The target is the bacterial large ribosomal subunit protein uL10, a component of the ribosomal stalk. The site is mostly helical, a run of hydrophobic side chains toward the C-terminus with polar and positively charged residues along its edges.

Target sequence: MKKSEKPLFVQNLTEHLKTATSFVLVDYTGLTVKMQQELKKRLREIGADMSIVKNTLFKRAGVEAKVSEETLSDTVLSGPTALVITENDPIAPLQILHKFAKEFELPHFKVGIIDGSFRDKLALEKLATLPSKEILYAQTVGALASPMYGLVSTLQGNIQKLLYILKEKSRMTG

The starting design is a 68-residue minibinder with three helices: SRRRLARVLSGAARELRELRDVLYPEDIREAIRIMERMFEEGADDPEIFVELNMELIDILYKIIIRLQ

A model of the two together, with the target as the first chain:
Amino acid sequence: MKKSEKPLFVQNLTEHLKTATSFVLVDYTGLTVKMQQELKKRLREIGADMSIVKNTLFKRAGVEAKVSEETLSDTVLSGPTALVITENDPIAPLQILHKFAKEFELPHFKVGIIDGSFRDKLALEKLATLPSKEILYAQTVGALASPMYGLVSTLQGNIQKLLYILKEKSRMTG
Amino acid sequence: SRRRLARVLSGAARELRELRDVLYPEDIREAIRIMERMFEEGADDPEIFVELNMELIDILYKIIIRLQ
């Protein structure tokens, strides 16, 4: 990036960070250009955008956008950093990143802001294991072709799955 | 049937109320209100049932995220 482009880049990033309710920083060390292109493609399919950011430029934009200090720490903003922003489902990008990392061992979560709240690497990893909301919706919509019994069975299955997760997480937090 | 639906919804409501010490009361109340509408409005209307089921998925999902 040319020096003359940095002020505009910081300004645009600042505005994007101000409007985003959720974003994630990842360590992209070891990702080849082809792997980065494939990951960007998968993220774009669910309305997320991935871009490589210089740590110093991200910090400048983050300070101006009033991003949490934990996100801007020197331990987070060291080494190769990529930014993943989403406007919609805050969990779907985590699931894509997690699945990609299981397949290729890369990238690794750093930290993120999910629905306005700071989340560390471990919290992001836990959130990435939630069932896909889109799959739960599709199961519900697909049951419209069934008698009401099928709709109640779908309700029961979805609720049991989500309540089980909720009860397990409440025991860990509690 | 309406009886099976009532049983499924009352079980879910009971599990949510058992978590009242960890969950916000407003979240529990919102989820229960959606379930009440599923029984009252959705039992005889599959499209309303599905819409309310998706709303219930939404609120439970938000609660799980918030608990993290």
């Amino acid at each position: 990036m040319k020096k003359s482009e940095k002020p505009l880049f910081v300004q645009n990033l600042t505005e994007h960070l101000k409007t985003a309710t959720s974003f994630v920083l990842v360590d992209y060390t070891g990702l080849t250009v082809k792997m980065q292109q494939e990951l960007k493609k998968r993220l774009r399919e669910i309305g997320a955008d991935m871009s490589i950011v210089k740590n110093t430029l991200f910090k400048r934009a983050g300070v101006e956008a009033k991003v949490s200090e934990e996100t801007l720490s020197d331990t987070v903003l060291s080494g190769p950093t990529a930014l993943v922003i989403t406007e919609n489902d805050p969990i779907a990008p985590l699931q894509i990143l997690h699945k990609f990392a299981k397949e290729f061992e890369l990238p690794h979560f750093k930290v993120g802001i999910i629905d306005g709240s700071f989340r560390d690497k471990l919290a992001l990893e836990k959130l990435a294991t939630l069932p896909s909301k889109e799959i739960l919706y599709a199961q519900t919509v697909g049951a419209l072709a069934s008698p009401m019994y099928g709709l109640v069975s779908t309700l029961q299955g979805n609720i049991q799955k989500l309540l089980y997760i909720l009860k397990e997480k409440s025991r860990m937090t509690g | 049937s309406r009886r099976r639906l009532a049983r499924v919804l009352s079980g879910a409501a009971r599990e949510l109320r058992e978590l009242r010490d960890v969950l916000y009361p407003e979240d529990i109340r919102e989820a229960i209100r959606i379930m009440e509408r599923m029984f009252e409005e959705g039992a005889d209307d599959p499209e309303i049932f599905v819409e309310l089921n998706m709303e219930l998925i939404d609120i439970l999902y938000k609660i799980i995220i918030r608990l993290q």

Nothing here has been tested in an assay, so all structures and effects on binding are model predictions.

The binder's third helix supplies most of the starting interface, reaching from target Leu151 and Leu144, past Tyr137 and Leu162, to Leu127. Its first helix lies along the target from Tyr149 to Lys167. Each candidate is made from the best design so far, the incumbent, and compared with it.

The first candidate, L9F, gives a predicted loss. Leu9, in the binder's first helix, only grazes target Leu155, and with phenylalanine there the complex has no reliable pose. A rigid ring may be too bulky for the space, though the contacts cannot confirm this.

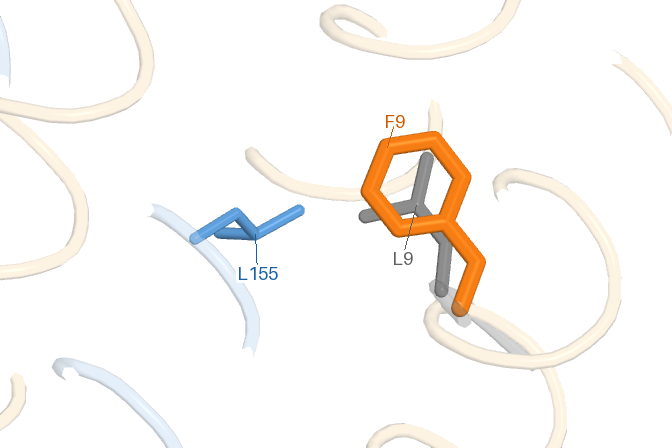
L9F is shown beside target Leu155, with the old side chain in gray, the new one in orange and target residues in blue. Here and below, any dashes link polar atoms that lie close in one sampled model; the text counts only contacts that most of the models share.

R4M/G42M/E47K brings a predicted loss. Binder Arg4 lies against target Tyr149 and Val152 and hydrogen-bonds to Ser153, Gln156 and the backbone of Tyr149. Binder Gly42 and Glu47 merely brush target Met148 and Leu144, respectively. The candidate cannot be placed with confidence. Methionine cannot supply arginine's hydrogen bonds, which is a plausible cause, but any of the edits could contribute.

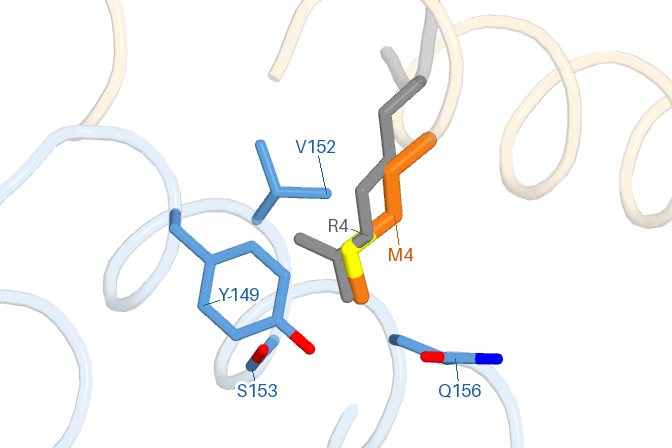
R4M is shown with target Tyr149, Val152, Ser153 and Gln156.

For L56F/D58G/Q68W, the result is a predicted loss. In the incumbent, Leu56 rests on target Ile159, Asp58 forms a salt bridge with target Lys133 and a hydrogen bond with Tyr137, and the terminal Gln68 meets target Lys126, Leu127 and Lys169. No dependable pose emerges. Glycine gives up those polar links and tends to weaken a helix, while the aromatics add bulk, and these effects cannot be separated.

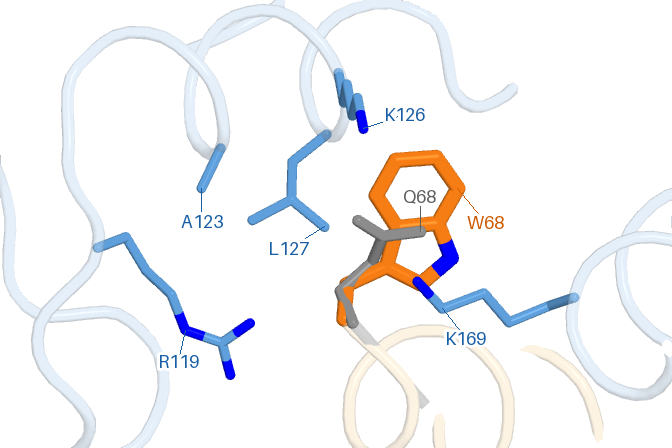
Q68W is shown among target Arg119, Ala123, Lys126, Leu127 and Lys169.

Q68T alone makes essentially no predicted difference. Threonine keeps the contacts with target Leu127 and Lys169 and exchanges Lys126 for Ala123. The binder's tail seems to accept either polar side chain, and the starting design remains the incumbent.

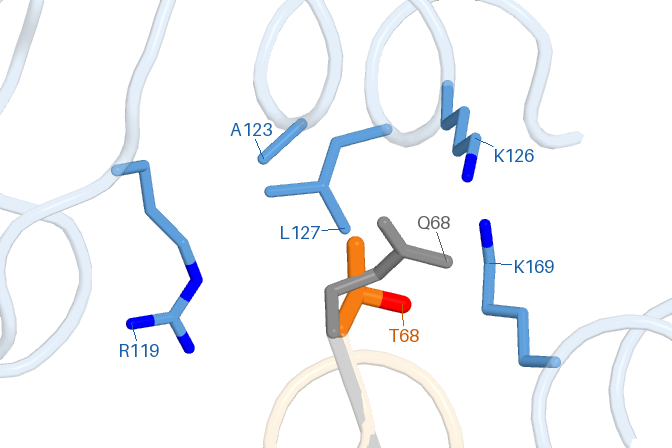
Q68T is shown among target Arg119, Ala123, Lys126, Leu127 and Lys169.

N53E yields a predicted gain. Asn53, in the binder's third helix, sits against target Thr140 and Leu155. Glutamate preserves that packing and adds hydrogen bonds to target Thr140 and Asn158, probably because its extra methylene carries the carboxylate within reach of these polar groups. Elsewhere, binder Leu67 picks up target Leu166, and binder Ala12 draws away from target Ile159. The new incumbent carries N53E.

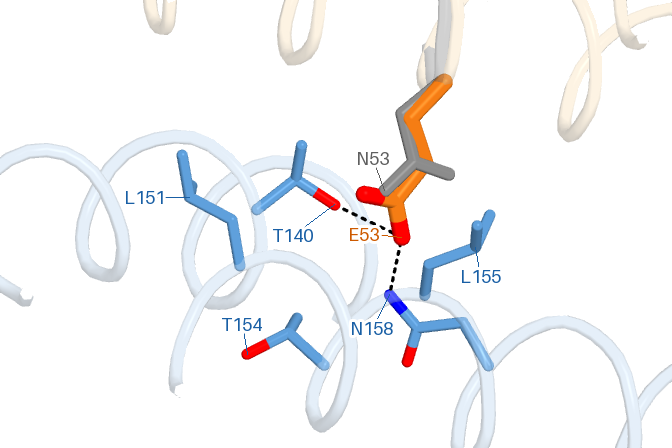
N53E is shown with target Thr140, Leu151, Thr154, Leu155 and Asn158.

With P46Y comes a predicted loss. Pro46, near the start of the binder's third helix, touches target Leu151. Tyrosine keeps this contact, reaches target Pro147 and Met148, and hydrogen-bonds to the Met148 backbone. However, binder Phe49 loses target Val152 and binder Leu67 loses target Leu166. Accommodating the ring may shift the helix, so a residue's own contacts are an incomplete guide to the whole design.

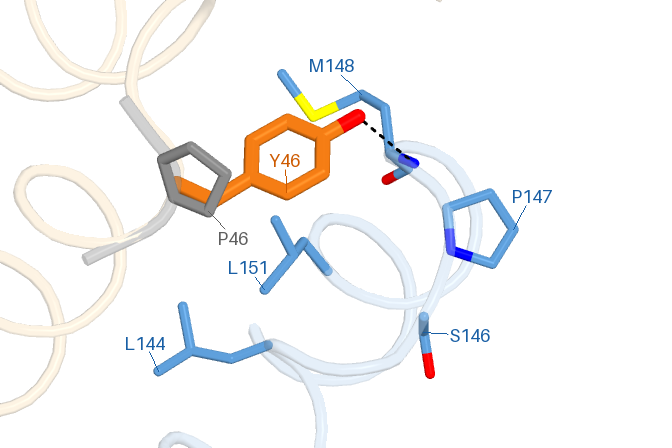
P46Y is shown with target Leu144, Ser146, Pro147, Met148 and Leu151.

E53L/L60Y produces a large predicted loss, with no trustworthy pose. Leucine cannot make the hydrogen bonds from binder Glu53 to target Thr140 and Asn158. Tyrosine, meanwhile, puts a larger, partly polar ring where binder Leu60 meets target Leu162. Either change could be responsible.

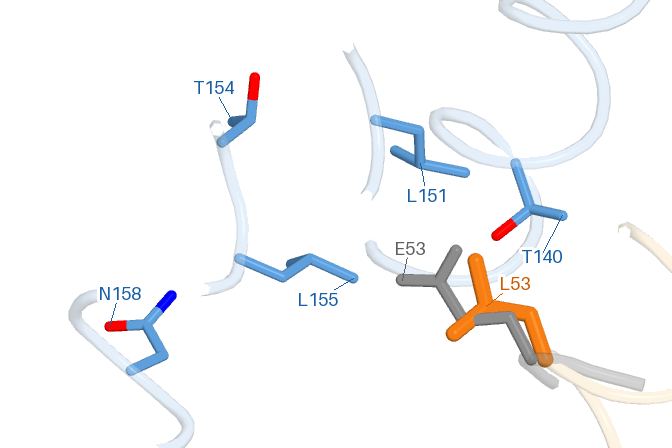
E53L is shown with target Thr140, Leu151, Thr154, Leu155 and Asn158.

A12Y/M38I/Q68T registers a predicted gain. Ala12, in the binder's first helix, hardly reaches target Ile159 and Leu163. Tyrosine spreads over both, as well as Leu155, Gln156 and Gln160, and hydrogen-bonds to the Gln156 backbone. Binder Ile38 and Thr68 keep their predecessors' contacts with target Leu155 and Leu127, respectively.

Nearby, binder Leu60 gains target Ile159 and Leu163, while binder Val8 loses target Leu155 and binder Glu15 loses target Leu163. Filling the space above alanine is an appealing explanation, especially as Q68T was neutral earlier, but A12Y is not tested alone. All three edits pass into the incumbent.

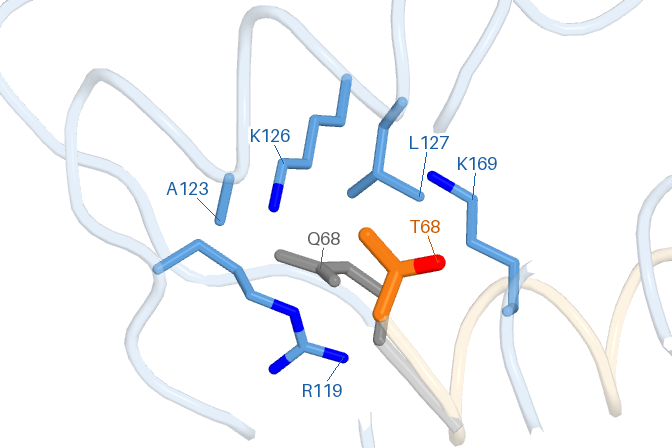
Q68T is shown with target Arg119, Ala123, Lys126, Leu127 and Lys169.

L16R/G42D leads to a large predicted loss. Binder Leu16 covers target Leu163, and binder Gly42 lies at the fringe of target Met148. The candidate has no convincing placement. Both edits bring charge close to hydrophobic side chains, and replacing glycine may also strain the end of the binder's second helix.

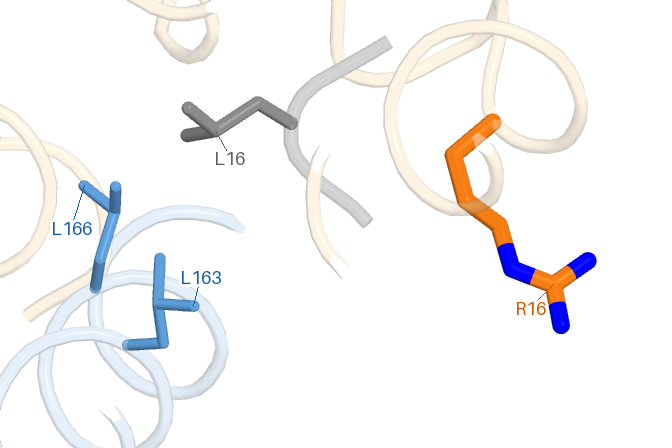
L16R is shown with target Leu163 and Leu166, with the variant laid onto the earlier design's pose.

The candidate L5W/I64V shows a large predicted loss. Binder Leu5 contacts target Val152, while binder Ile64 nestles among target Leu130, Leu162, Ile165 and Leu166. The pose becomes uncertain. Tryptophan may crowd the first spot, and valine, a carbon shorter than isoleucine, may underfill the second.

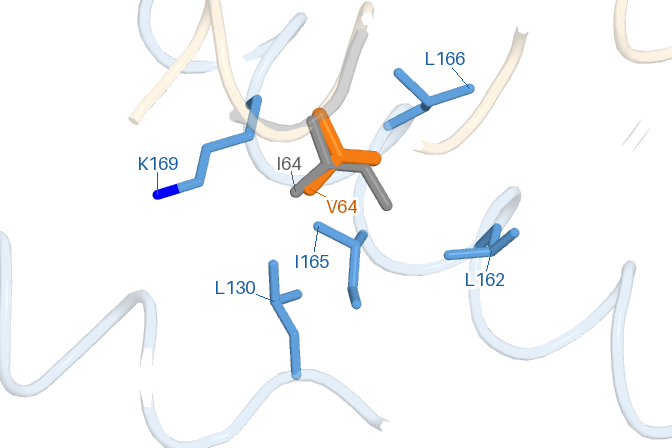
I64V is shown among target Leu130, Leu162, Ile165, Leu166 and Lys169.

F49I/I64V gives a large predicted loss, again without a reliable pose. Binder Phe49 spans target Met148, Leu151, Val152 and Leu155, a broad patch that isoleucine would probably cover less well. This candidate shares I64V with the previous one, which casts suspicion on shortening binder Ile64, although each pairing includes another potentially disruptive edit.

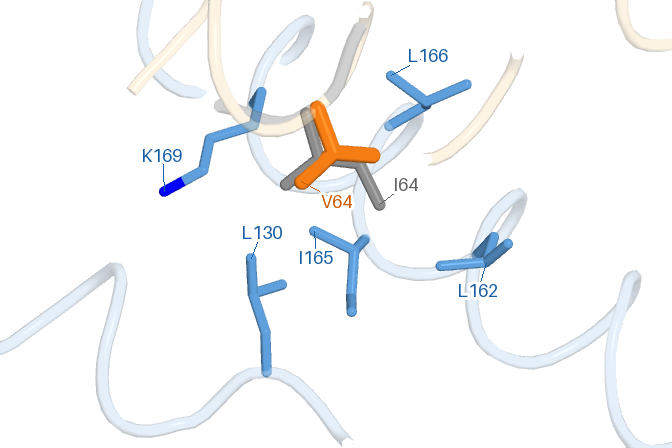
I64V is shown with target Leu130, Leu162, Ile165, Leu166 and Lys169.

A43P/P46Y delivers a predicted gain. Ala43, in the binder's second helix, scarcely meets target Met148, whereas proline sits against it. Binder Tyr46 retains the old proline's contact with target Leu151, adds Met148 and hydrogen-bonds to its backbone. Binder Leu5 also joins target Met148 as binder Phe49 leaves it.

P46Y alone was a predicted loss, so context matters. Pro43 may shape the turn to suit the ring, but the incumbent has also acquired A12Y/M38I/Q68T since then, and those edits could be what makes the difference. Both new edits are kept.

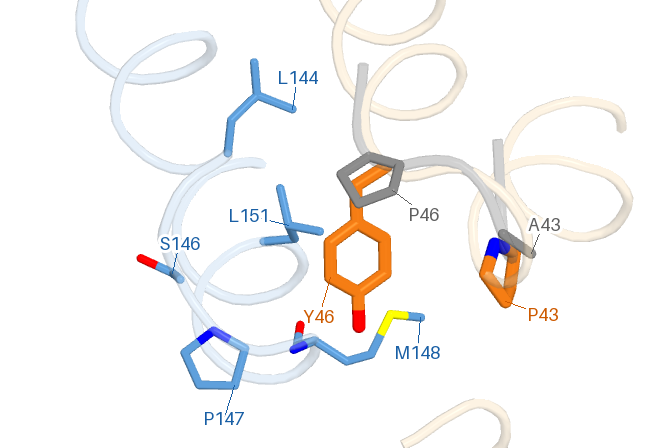
A43P/P46Y is shown with target Leu144, Ser146, Pro147, Met148 and Leu151.

For E53L/I64S, there is a large predicted loss and no credible pose. Leucine removes the hydrogen bonding from binder position 53 to target Thr140 and Asn158. Serine leaves a small polar group where binder Ile64 filled the hydrophobic cluster of target Leu130, Leu162, Ile165 and Leu166. Both edits appear chemically mismatched, though their separate costs are unknown.

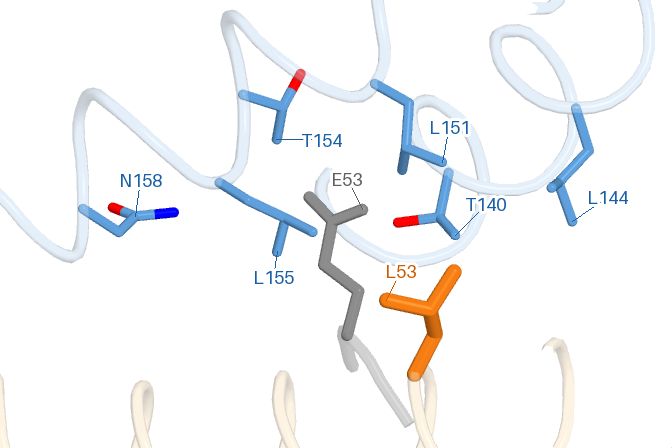
E53L is shown with target Thr140, Leu144, Leu151, Thr154, Leu155 and Asn158.

L67P results in a predicted loss. Leu67, at the end of the binder's third helix, lies against target Lys169 and Thr173, while proline meets target Ser117 and Arg119 instead. Binder Thr68 loses target Leu127. New contacts do form, from binder Glu15 to target Lys167 and from binder Leu23 and the Ile63 backbone to target Lys169. Proline lacks the amide hydrogen that a helix needs, so it probably distorts the final turn and redirects the tail.

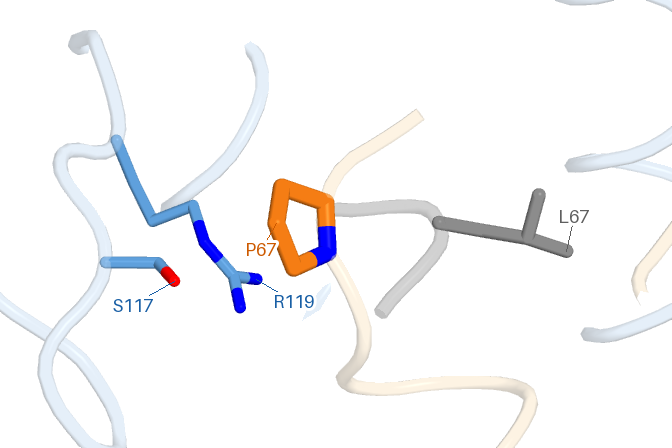
L67P is shown with target Ser117 and Arg119, with the old binder laid onto the new pose.

F49E/V50F comes out as a large predicted loss, with no dependable placement. Binder Phe49 covers target Leu151, Val152 and Leu155, and binder Val50 fits against target Thr140, Val141 and Leu144. Glutamate would put a charge on the first, hydrophobic patch, and phenylalanine may overfill the second. The pair does not reveal which matters more.

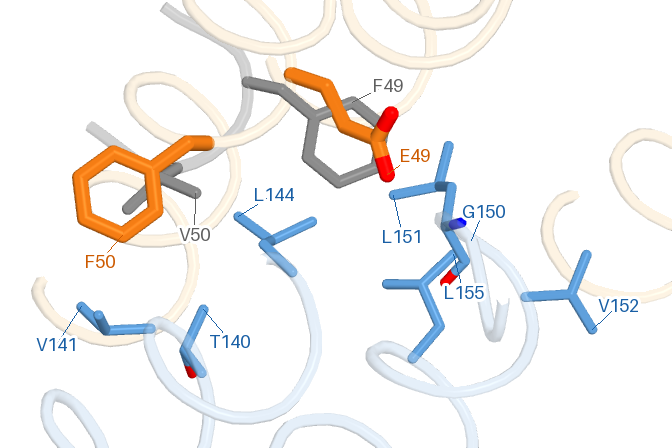
F49E/V50F is shown with target Thr140, Val141, Leu144, Gly150, Leu151, Val152 and Leu155.

E15D/I63M gives a predicted gain. Binder Glu15 forms a salt bridge with target Lys167, and the shorter aspartate keeps it while also packing against that lysine. Binder Met63 contacts target Leu166 just as isoleucine did. Binder Ile64 and Leu67 gain target Lys169 and Ser170, respectively. A closer charge pair or methionine's flexibility may help the binder settle, but neither edit is isolated. Both are carried forward.

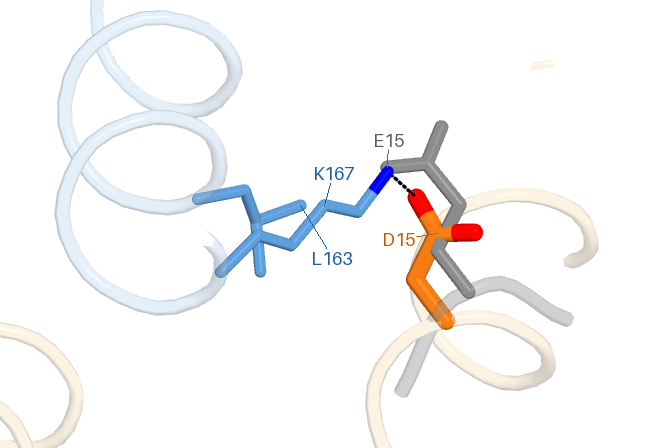
E15D is shown with target Leu163 and Lys167.

This incumbent is the best design overall. It carries A12Y/E15D/M38I/A43P/P46Y/N53E/I63M/Q68T, has a confidently modelled interface, and represents a large predicted gain over the start.

Final sequence: SRRRLARVLSGYARDLRELRDVLYPEDIREAIRIMERIFEEGPDDYEIFVELEMELIDILYKMIIRLT

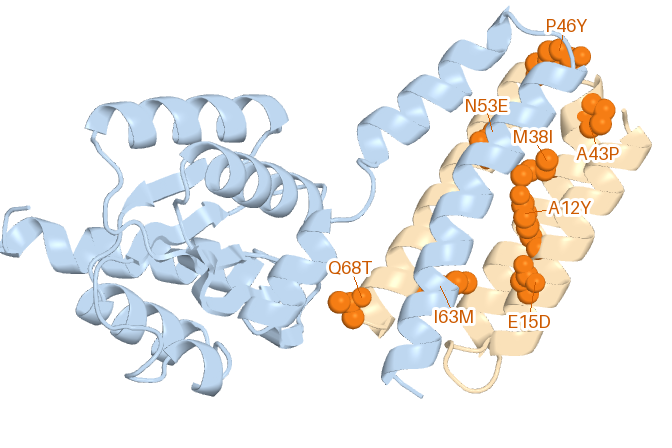
The whole final complex is shown with the target in pale blue, the binder in pale orange and the side chains that differ from the start as orange spheres.

Against this target, the predictions favor a hydrophobic third helix with well-placed polar partners. Binder Phe49 covers target Leu151, Val152 and Leu155, a compact Val50 fits by target Val141 and Leu144, and aliphatic Leu60 and Ile64 flank target Leu162. Binder Ile57 and Tyr61 extend this surface, though neither is varied. The clearest single preference is glutamate at binder position 53, which hydrogen-bonds to target Thr140 and Asn158. Binder Arg4 and Asp58 also keep their polar links throughout the incumbents.

Around that core, the favored combinations place tyrosine at binder position 12 over target Ile159 and Leu163, leucine at 16, an acid at 15 facing target Lys167, and Pro43 together with Tyr46 around target Met148. Binder positions 38 and 63 accept methionine or isoleucine, and 68 accepts glutamine or threonine.

The predictions disfavor phenylalanine at binder position 9, proline at 67, and Tyr46 without the accompanying edits. On the weaker evidence of combined edits, they also argue against shrinking binder Phe49 or Ile64, enlarging Leu5, Val50 or Leu60, putting charge at 16 or 49, and stripping the polar groups from 4, 53 or 58.